Q: What are the starting sequences?

A: The target is a GIY-YIG domain-containing protein from Alphaproteobacteria: MSANKQWFVYVLINQNGDCYTGVTLDDTPDRRLAEHNGERPGGAKYTRTRGPWEVLYVENGFSERGKAQSREAQIKKDRKFKSLLKLHRV

The binder is a nanobody, numbered sequentially rather than by an antibody scheme: QVQLQESGGGLVQAGGSLRLSCTTSGFTFSNYTLSWFRQAPGEEREFVGAIIVIYDRTDYADSVKGRFTISRDNAKNTFYLQMNSLKTEDTAVYYCAAVRGYIRGPRNPELYEYWGQGTQVTVSS

Predicted starting complex, target first:
């Protein structure tokens, strides 16, 4: 089975409401989430010690790494966007 | 430029069925969350259902589960709301909406960037 790797920008959230924003190249962001949760090697020390994490937001469709990294930086600074993502509506 | 347009609204008897269409242009479905909202007079806009295309997952409000189904036709750039077993409380203006990506809380209308103009659905007893 062939996988189509693509660039993802993602936002994770933990039980305390802390957000972590990152970029990954994969067929889904799930491997990177497992790394951040300490379920696989390779996650950042910050995230492995502050889990568990769940996906709050994923964005795809970036043609190259630089575009994904620019979007990552934009999201990191955008407190209003992240606050809207945290709201639960039934 | 992204555009959404609803169609298929009208008057229907309680217990009946109706299918709404949302014709879209200017985006690729695979990168989007697509949803339906509705608004009755004097009420806030209410979530009906969403399809999160990147994960092939759907979410429905409890009030419509089992009666309403979202589907899509990629070749026509159109997604649908099939409404069965309609009740008088389903009377509302129905809006389609879209936002890029996956969002955990697809029920929050403030997250949606693009909206249709609305189509009236009236369910008579």
């Amino acid at each position: 089975m062939s996988a189509n790797k693509q660039w993802f920008v993602y936002v994770l959230i933990n039980q305390n409401g802390d957000c972590y924003t990152g970029v990954t190249l994969d067929d889904t962001p799930d491997r990177r989430l497992a790394e951040h949760n300490g379920e696989r090697p390779g996650g950042a020390k910050y995230t492995r010690t502050r889990g568990p994490w769940e996906v709050l937001y994923v964005e795809n469709g970036f043609s190259e790494r630089g575009k994904a990294q620019s979007r990552e930086a934009q999201i990191k600074k955008d407190r209003k966007f992240k606050s809207l993502l945290k709201l639960h509506r039934v | 430029q992204v555009q959404l347009q609803e169609s298929g609204g009208g008057l229907v008897q309680a217990g009946g069925s109706l299918r709404l269409s949302c014709t879209t242009s200017g985006f690729t479905f695979s990168n989007y969350t697509l949803s339906w909202f509705r608004q009755a007079p004097g009420e806030e806009r209410e979530f009906v259902g969403a399809i999160i295309v990147i994960y092939d997952r759907t979410d429905y409000a409890d009030s419509v589960k089992g009666r309403f189904t979202i589907s899509r036709d990629n070749a026509k750039n159109t997604f649908y709301l099939q409404m069965n077993s309609l009740k008088t409380e389903d009377t509302a203006v129905y809006y389609c909406a879209a936002v890029r990506g996956y969002i955990r809380g697809p029920r929050n209308p403030e997250l949606y960037e693009y909206w249709g103009q609305g189509t009236q659905v009236t369910v008579s007893s």

Q: Where does it sit?

A: CDR3 runs along the target strand from E54 to E59 and reaches target L84, L85, R89 and V90. CDR1 and CDR2 meet target N60. All structures and outcomes here are computed, with binding judged by scoring predicted complexes, not by measurement. Each round is compared with the reference, the best design so far.

Q: What does I54H/R100V/R107Y do?

A: It ranks far worse, with no reliable placement on the target. It gives up I54's packing against target F8 and N60, R100's salt bridge to target E59 and R107's contact with target V90. Any of these could matter.

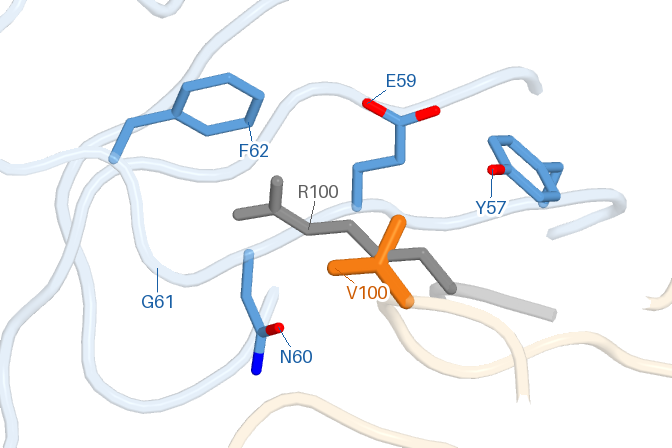
R100V near target Y57, E59 and N60, with the old side chain gray, the new one orange and target residues blue. Dashes in these pictures mark polar contacts in a single prediction; the text goes by what most predictions agree on, which may be fewer bonds.

Q: And V99A/N108V?

A: This ranks better and becomes the reference. N108 hydrogen-bonds to the backbone of target L84, whereas the nonpolar valine lies against target L87, H88 and R89. Binder position 99 makes no lasting contact either way, but neither mutation can be credited alone.

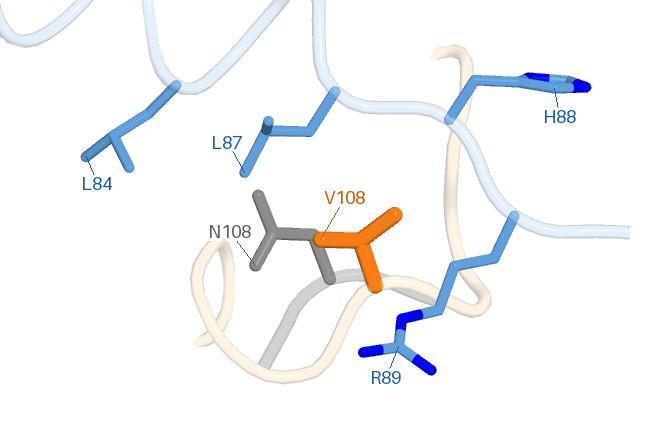
N108V among target L84, L87, H88 and R89.

Q: What about P106Y/V108N/L111I?

A: It is superior by the score and is carried forward. Y106 stays off the target, the restored N108 only grazes target L87, and I111 keeps target L84 but leaves L85. Elsewhere, R100 gains a hydrogen bond to the backbone of target N60, and I103 regains target L85, so the benefit may be indirect.

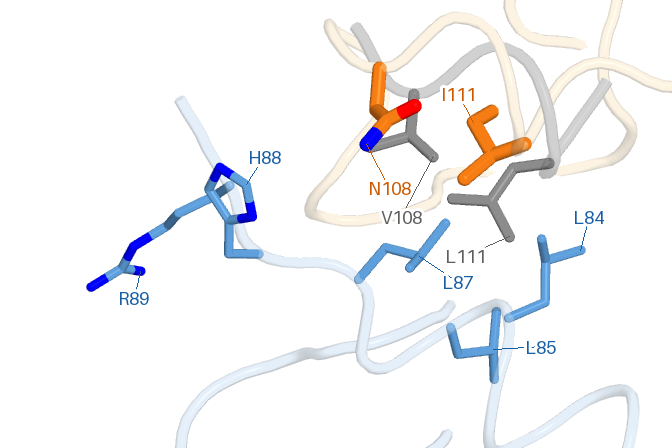
V108N/L111I beside target L84, L85 and L87.

Q: How does Y55E/G105R/R107S fare?

A: It ranks far worse, and the complex is too uncertain to interpret. In the reference, Y55 rests on target P29, R107 on target V90, and G105 lies near target R89. Replacing that glycine with arginine might bring crowding or repulsion.

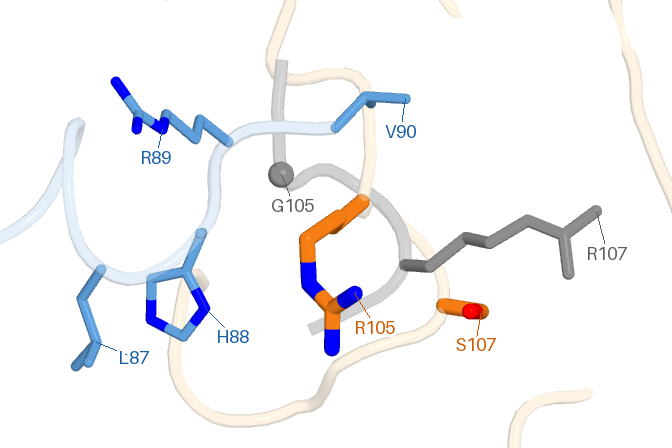
G105R/R107S near target L87, R89 and V90.

Q: What happens with N31G/R104E?

A: It is far inferior by the score. Binder position 31 remains a marginal contact. At 104, the salt bridge to target E54 gives way to two neighboring negative charges. A new bridge to target R89 apparently fails to compensate.

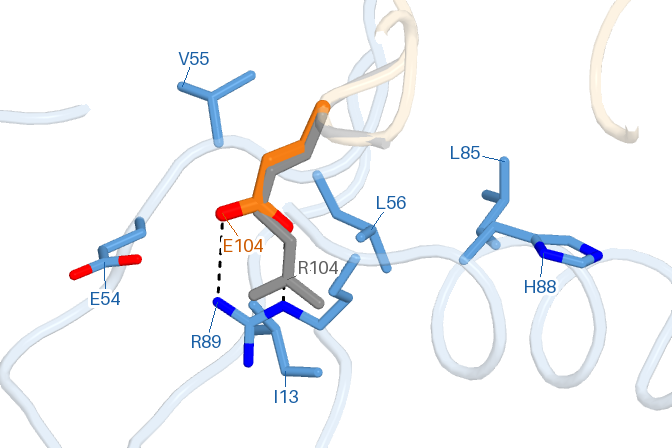
R104E with target E54, L56 and R89.

Q: And N31S/R104Q/R107H?

A: That ranks worse. S31 hydrogen-bonds to target N60, while H107 hardly reaches target V90. Q104 hydrogen-bonds to target E54 and R89 but cannot form a salt bridge. A milder drop with a neutral residue than an acidic one fits a preference for positive charge, though the accompanying mutations differ.

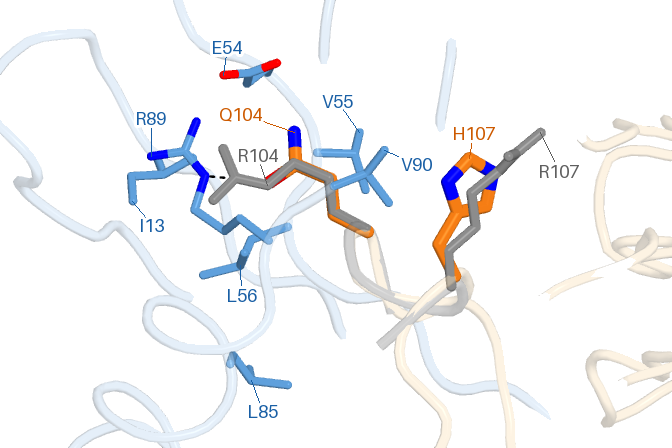
R104Q/R107H near target E54, R89 and V90.

Q: What comes of S30A/Y102V?

A: The design ranks far worse and has no dependable docking position. Both original residues hydrogen-bond through their backbones, which the replacements could also do in principle. Losing the tyrosine ring against target V55 and V58 is therefore a plausible cause.

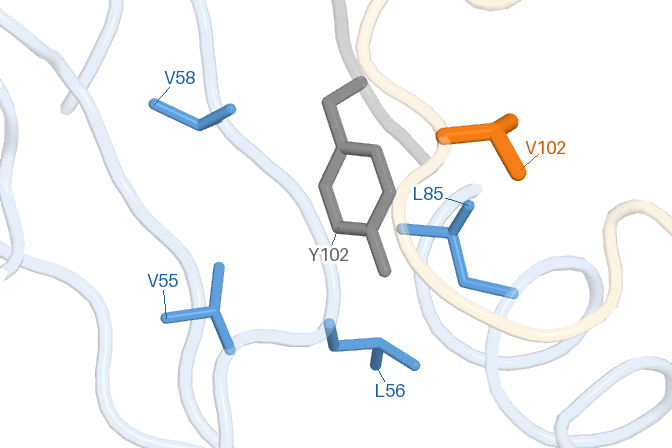
Y102V beside target V55 and V58.

Q: What about S30N/I54Y?

A: By the score, it is far inferior. Y54 meets target F8, V58 and N60 just as isoleucine does, but binder positions 30 and 100 lose their hydrogen bonds to target N60. The larger ring may shift the nanobody, as distant contacts with target L84 and V90 also disappear.

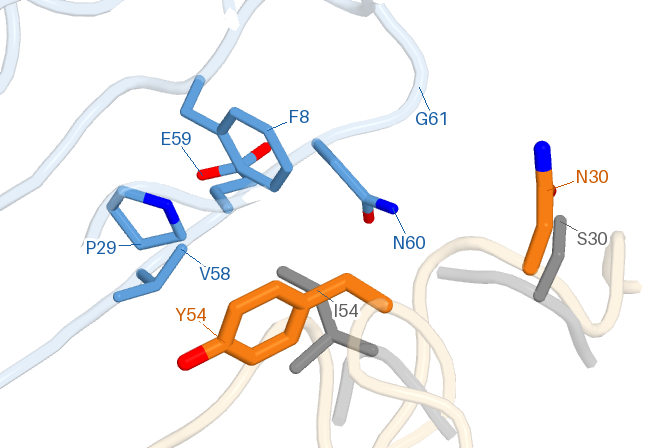
S30N/I54Y near target F8, V58 and N60.

Q: How does R100F/G105R compare?

A: It ranks far worse. Phenylalanine still lies against target E59 but supplies neither the salt bridge nor the hydrogen bond to target N60. R105 adds packing with target L87, which seems a poor exchange for those polar contacts.

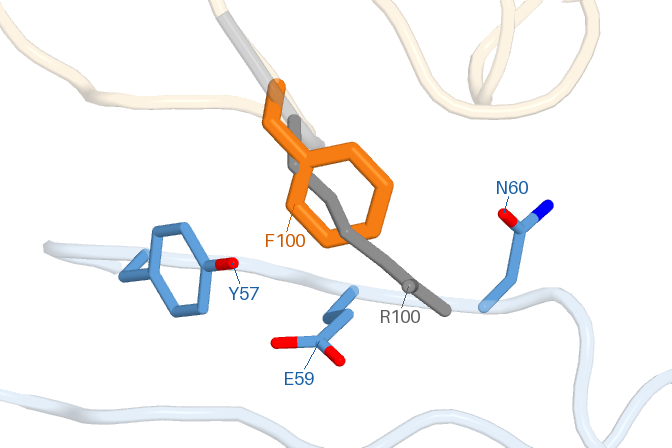
R100F with target Y57, E59 and N60.

Q: And N31R/Y102Q/R107G?

A: This round ranks far worse too. R31 gains contacts along target N60 to F62, but G107 leaves target V90. Q102 keeps the backbone bond to target V58 while losing the packing on target V55 and V58, again suggesting that the ring matters.

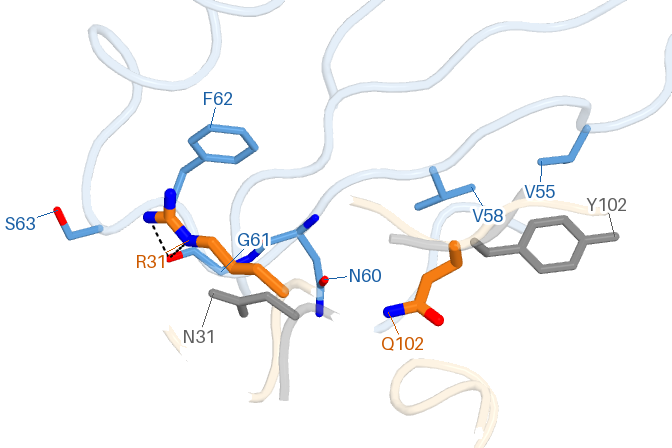
N31R/Y102Q near target V55, V58, N60 and F62.

Q: What does S30N/G101L/I111N give?

A: A far inferior design by the score, with no trustworthy pose. G101 sits close to target V58 and E59, where leucine may not fit, and N111 puts a polar group where isoleucine meets target L84. Neither explanation is isolated.

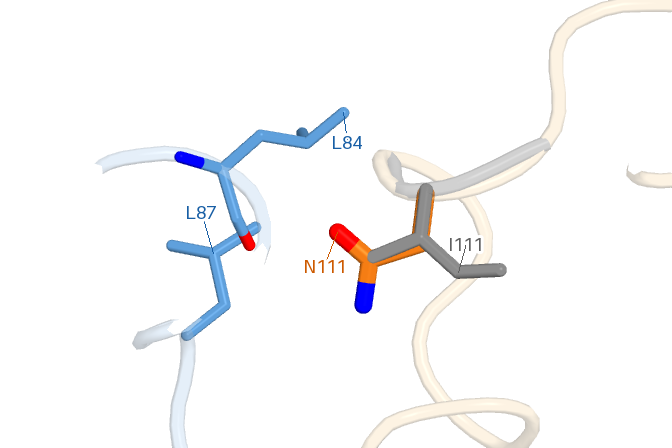
I111N overlaid on the reference pose, beside target L84 and L87.

Q: What about I54T/R100G/N108L?

A: It ranks far worse, and its placement is unresolved. Threonine offers less hydrophobic surface to target F8 and V58, while glycine removes the charge that pairs with target E59 and may loosen CDR3. The effect of L108 is unclear.

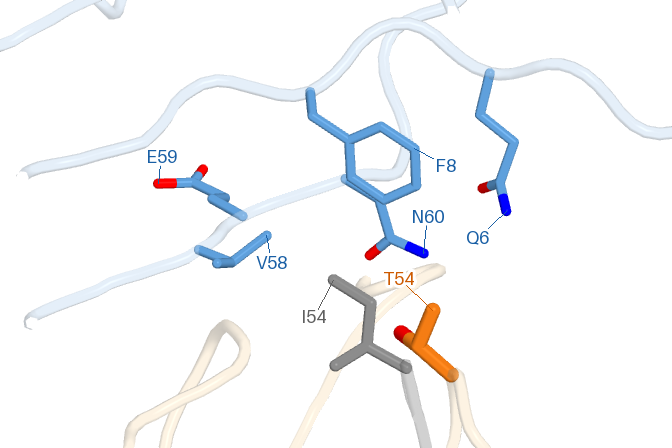
I54T overlaid on the reference pose, near target F8, V58 and N60.

Q: How does Y55L/N108D/I111V do?

A: It is inferior by the score. L55 loses the tyrosine's contact with target P29, and V111 moves from target L84 to H88, which D108 also engages. Contacts with that histidine do not appear to replace those lost.

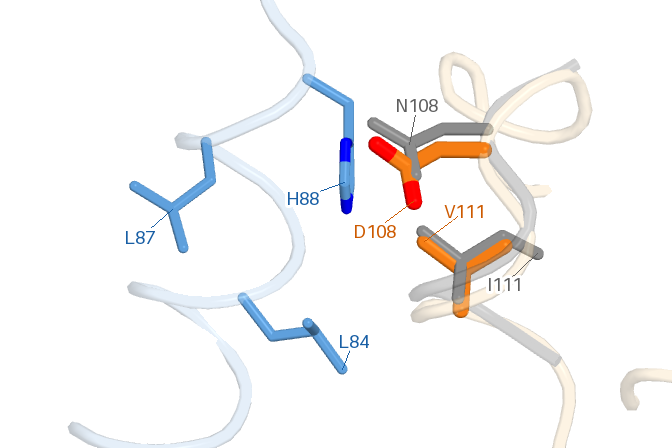
N108D/I111V with target L84, L87 and H88.

Q: And Y55K/R100V/Y102A?

A: It ranks far worse, yielding no convincing complex. The rings that cover target P29, V55 and V58 vanish along with the salt bridge to target E59, so the blame cannot be divided.

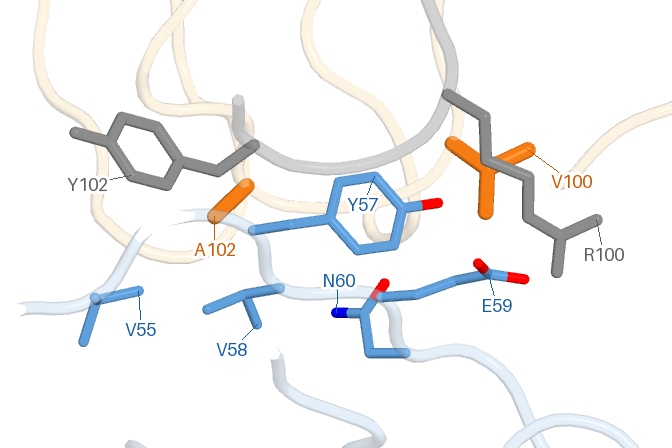
R100V/Y102A along target V55, V58 and E59.

Q: What follows from Y55D/I103N/I111V?

A: The result is far inferior by the score. I103 nestles against target Y57 and L85, whereas asparagine only brushes them, probably being too polar for that surface. D55 also loses target P29, and V111 trades target L84 for H88.

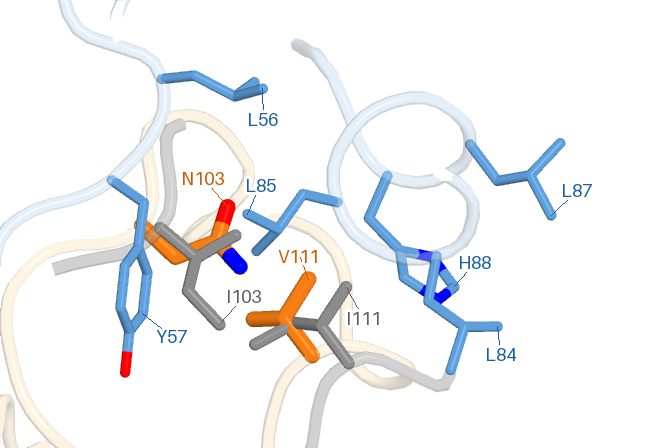
I103N/I111V near target Y57, L84, L85 and H88.

Q: What about S30R/I103V?

A: It ranks worse. The smaller V103 still reaches target Y57 and L85, which may explain the milder decline than with asparagine. R30 loses the backbone hydrogen bond to target N60, and packing with target L84 and V90 lapses elsewhere.

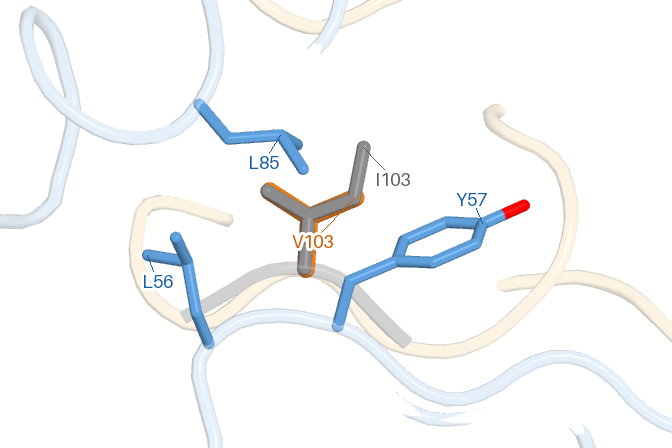
I103V beside target L56, Y57 and L85.

Q: How does I52N/V53M/I111L fare?

A: It ranks better and becomes the reference. Binder positions 52 and 53 have no persistent target contact before or after, and the restored L111 keeps target L84. Y55 gains target V58 while I103 loses target L85. These contacts do not clearly explain the improvement.

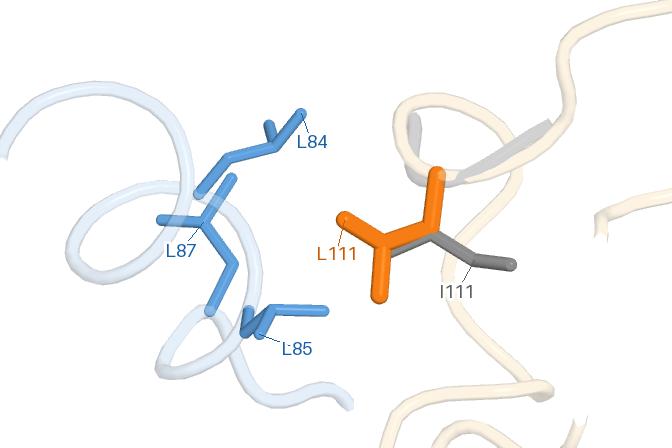
I111L with target L84, L85 and L87.

Q: And R104F/R107V/P109D?

A: That is far inferior by the score. F104 retains the backbone bond and packing with target L56 but loses the salt bridge to target E54, as every replacement tried there does. V107 settles against target H88, and D109 gives up proline's contact with target R89.

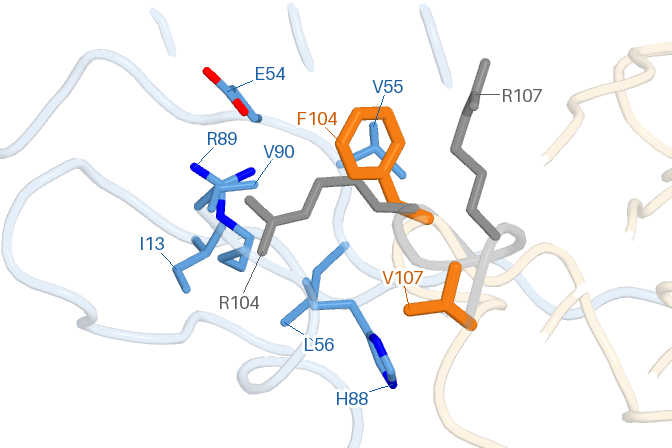
R104F/R107V near target E54, L56, H88 and R89.

Q: Which design is best overall?

A: The one carrying I52N/V53M/V99A/P106Y, with positions 108 and 111 back at their original residues: QVQLQESGGGLVQAGGSLRLSCTTSGFTFSNYTLSWFRQAPGEEREFVGAINMIYDRTDYADSVKGRFTISRDNAKNTFYLQMNSLKTEDTAVYYCAAARGYIRGYRNPELYEYWGQGTQVTVSS

It ranks far better than the start, and its predicted interface is confident. None of the four retained mutations makes a steady target contact, so they may act by shaping the loops.

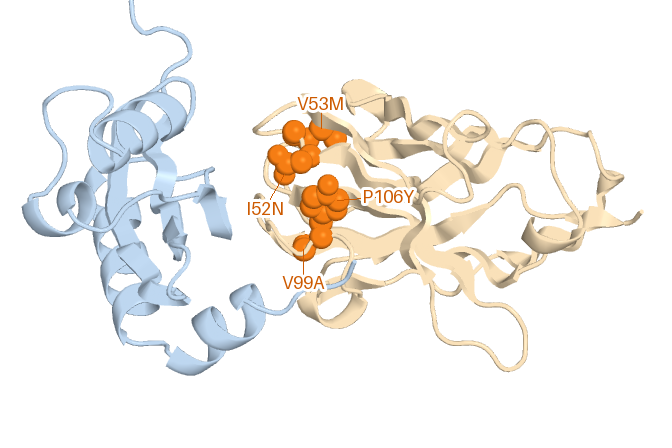
The whole final complex, with the target pale blue, the binder pale orange and side chains that differ from the start as orange spheres.

Q: What does this target want from a binder?

A: The predictions favor a CDR3 that pairs its backbone with target L56 and V58, flanked by arginines at 100 and 104 for target E59 and E54. Between them, they favor keeping glycine at 101, tyrosine at 102 for target V55, and isoleucine at 103 for target Y57. Support comes from binder I54 and Y55 against target V58 and P29, and from leucine or isoleucine at 111 against target L84.

They disfavor removing either arginine's charge, stripping the rings from binder positions 55 and 102, making 103 or 111 polar, and trading target L84 for H88. Because the mutations come in groups, each preference is an inference about predicted binding.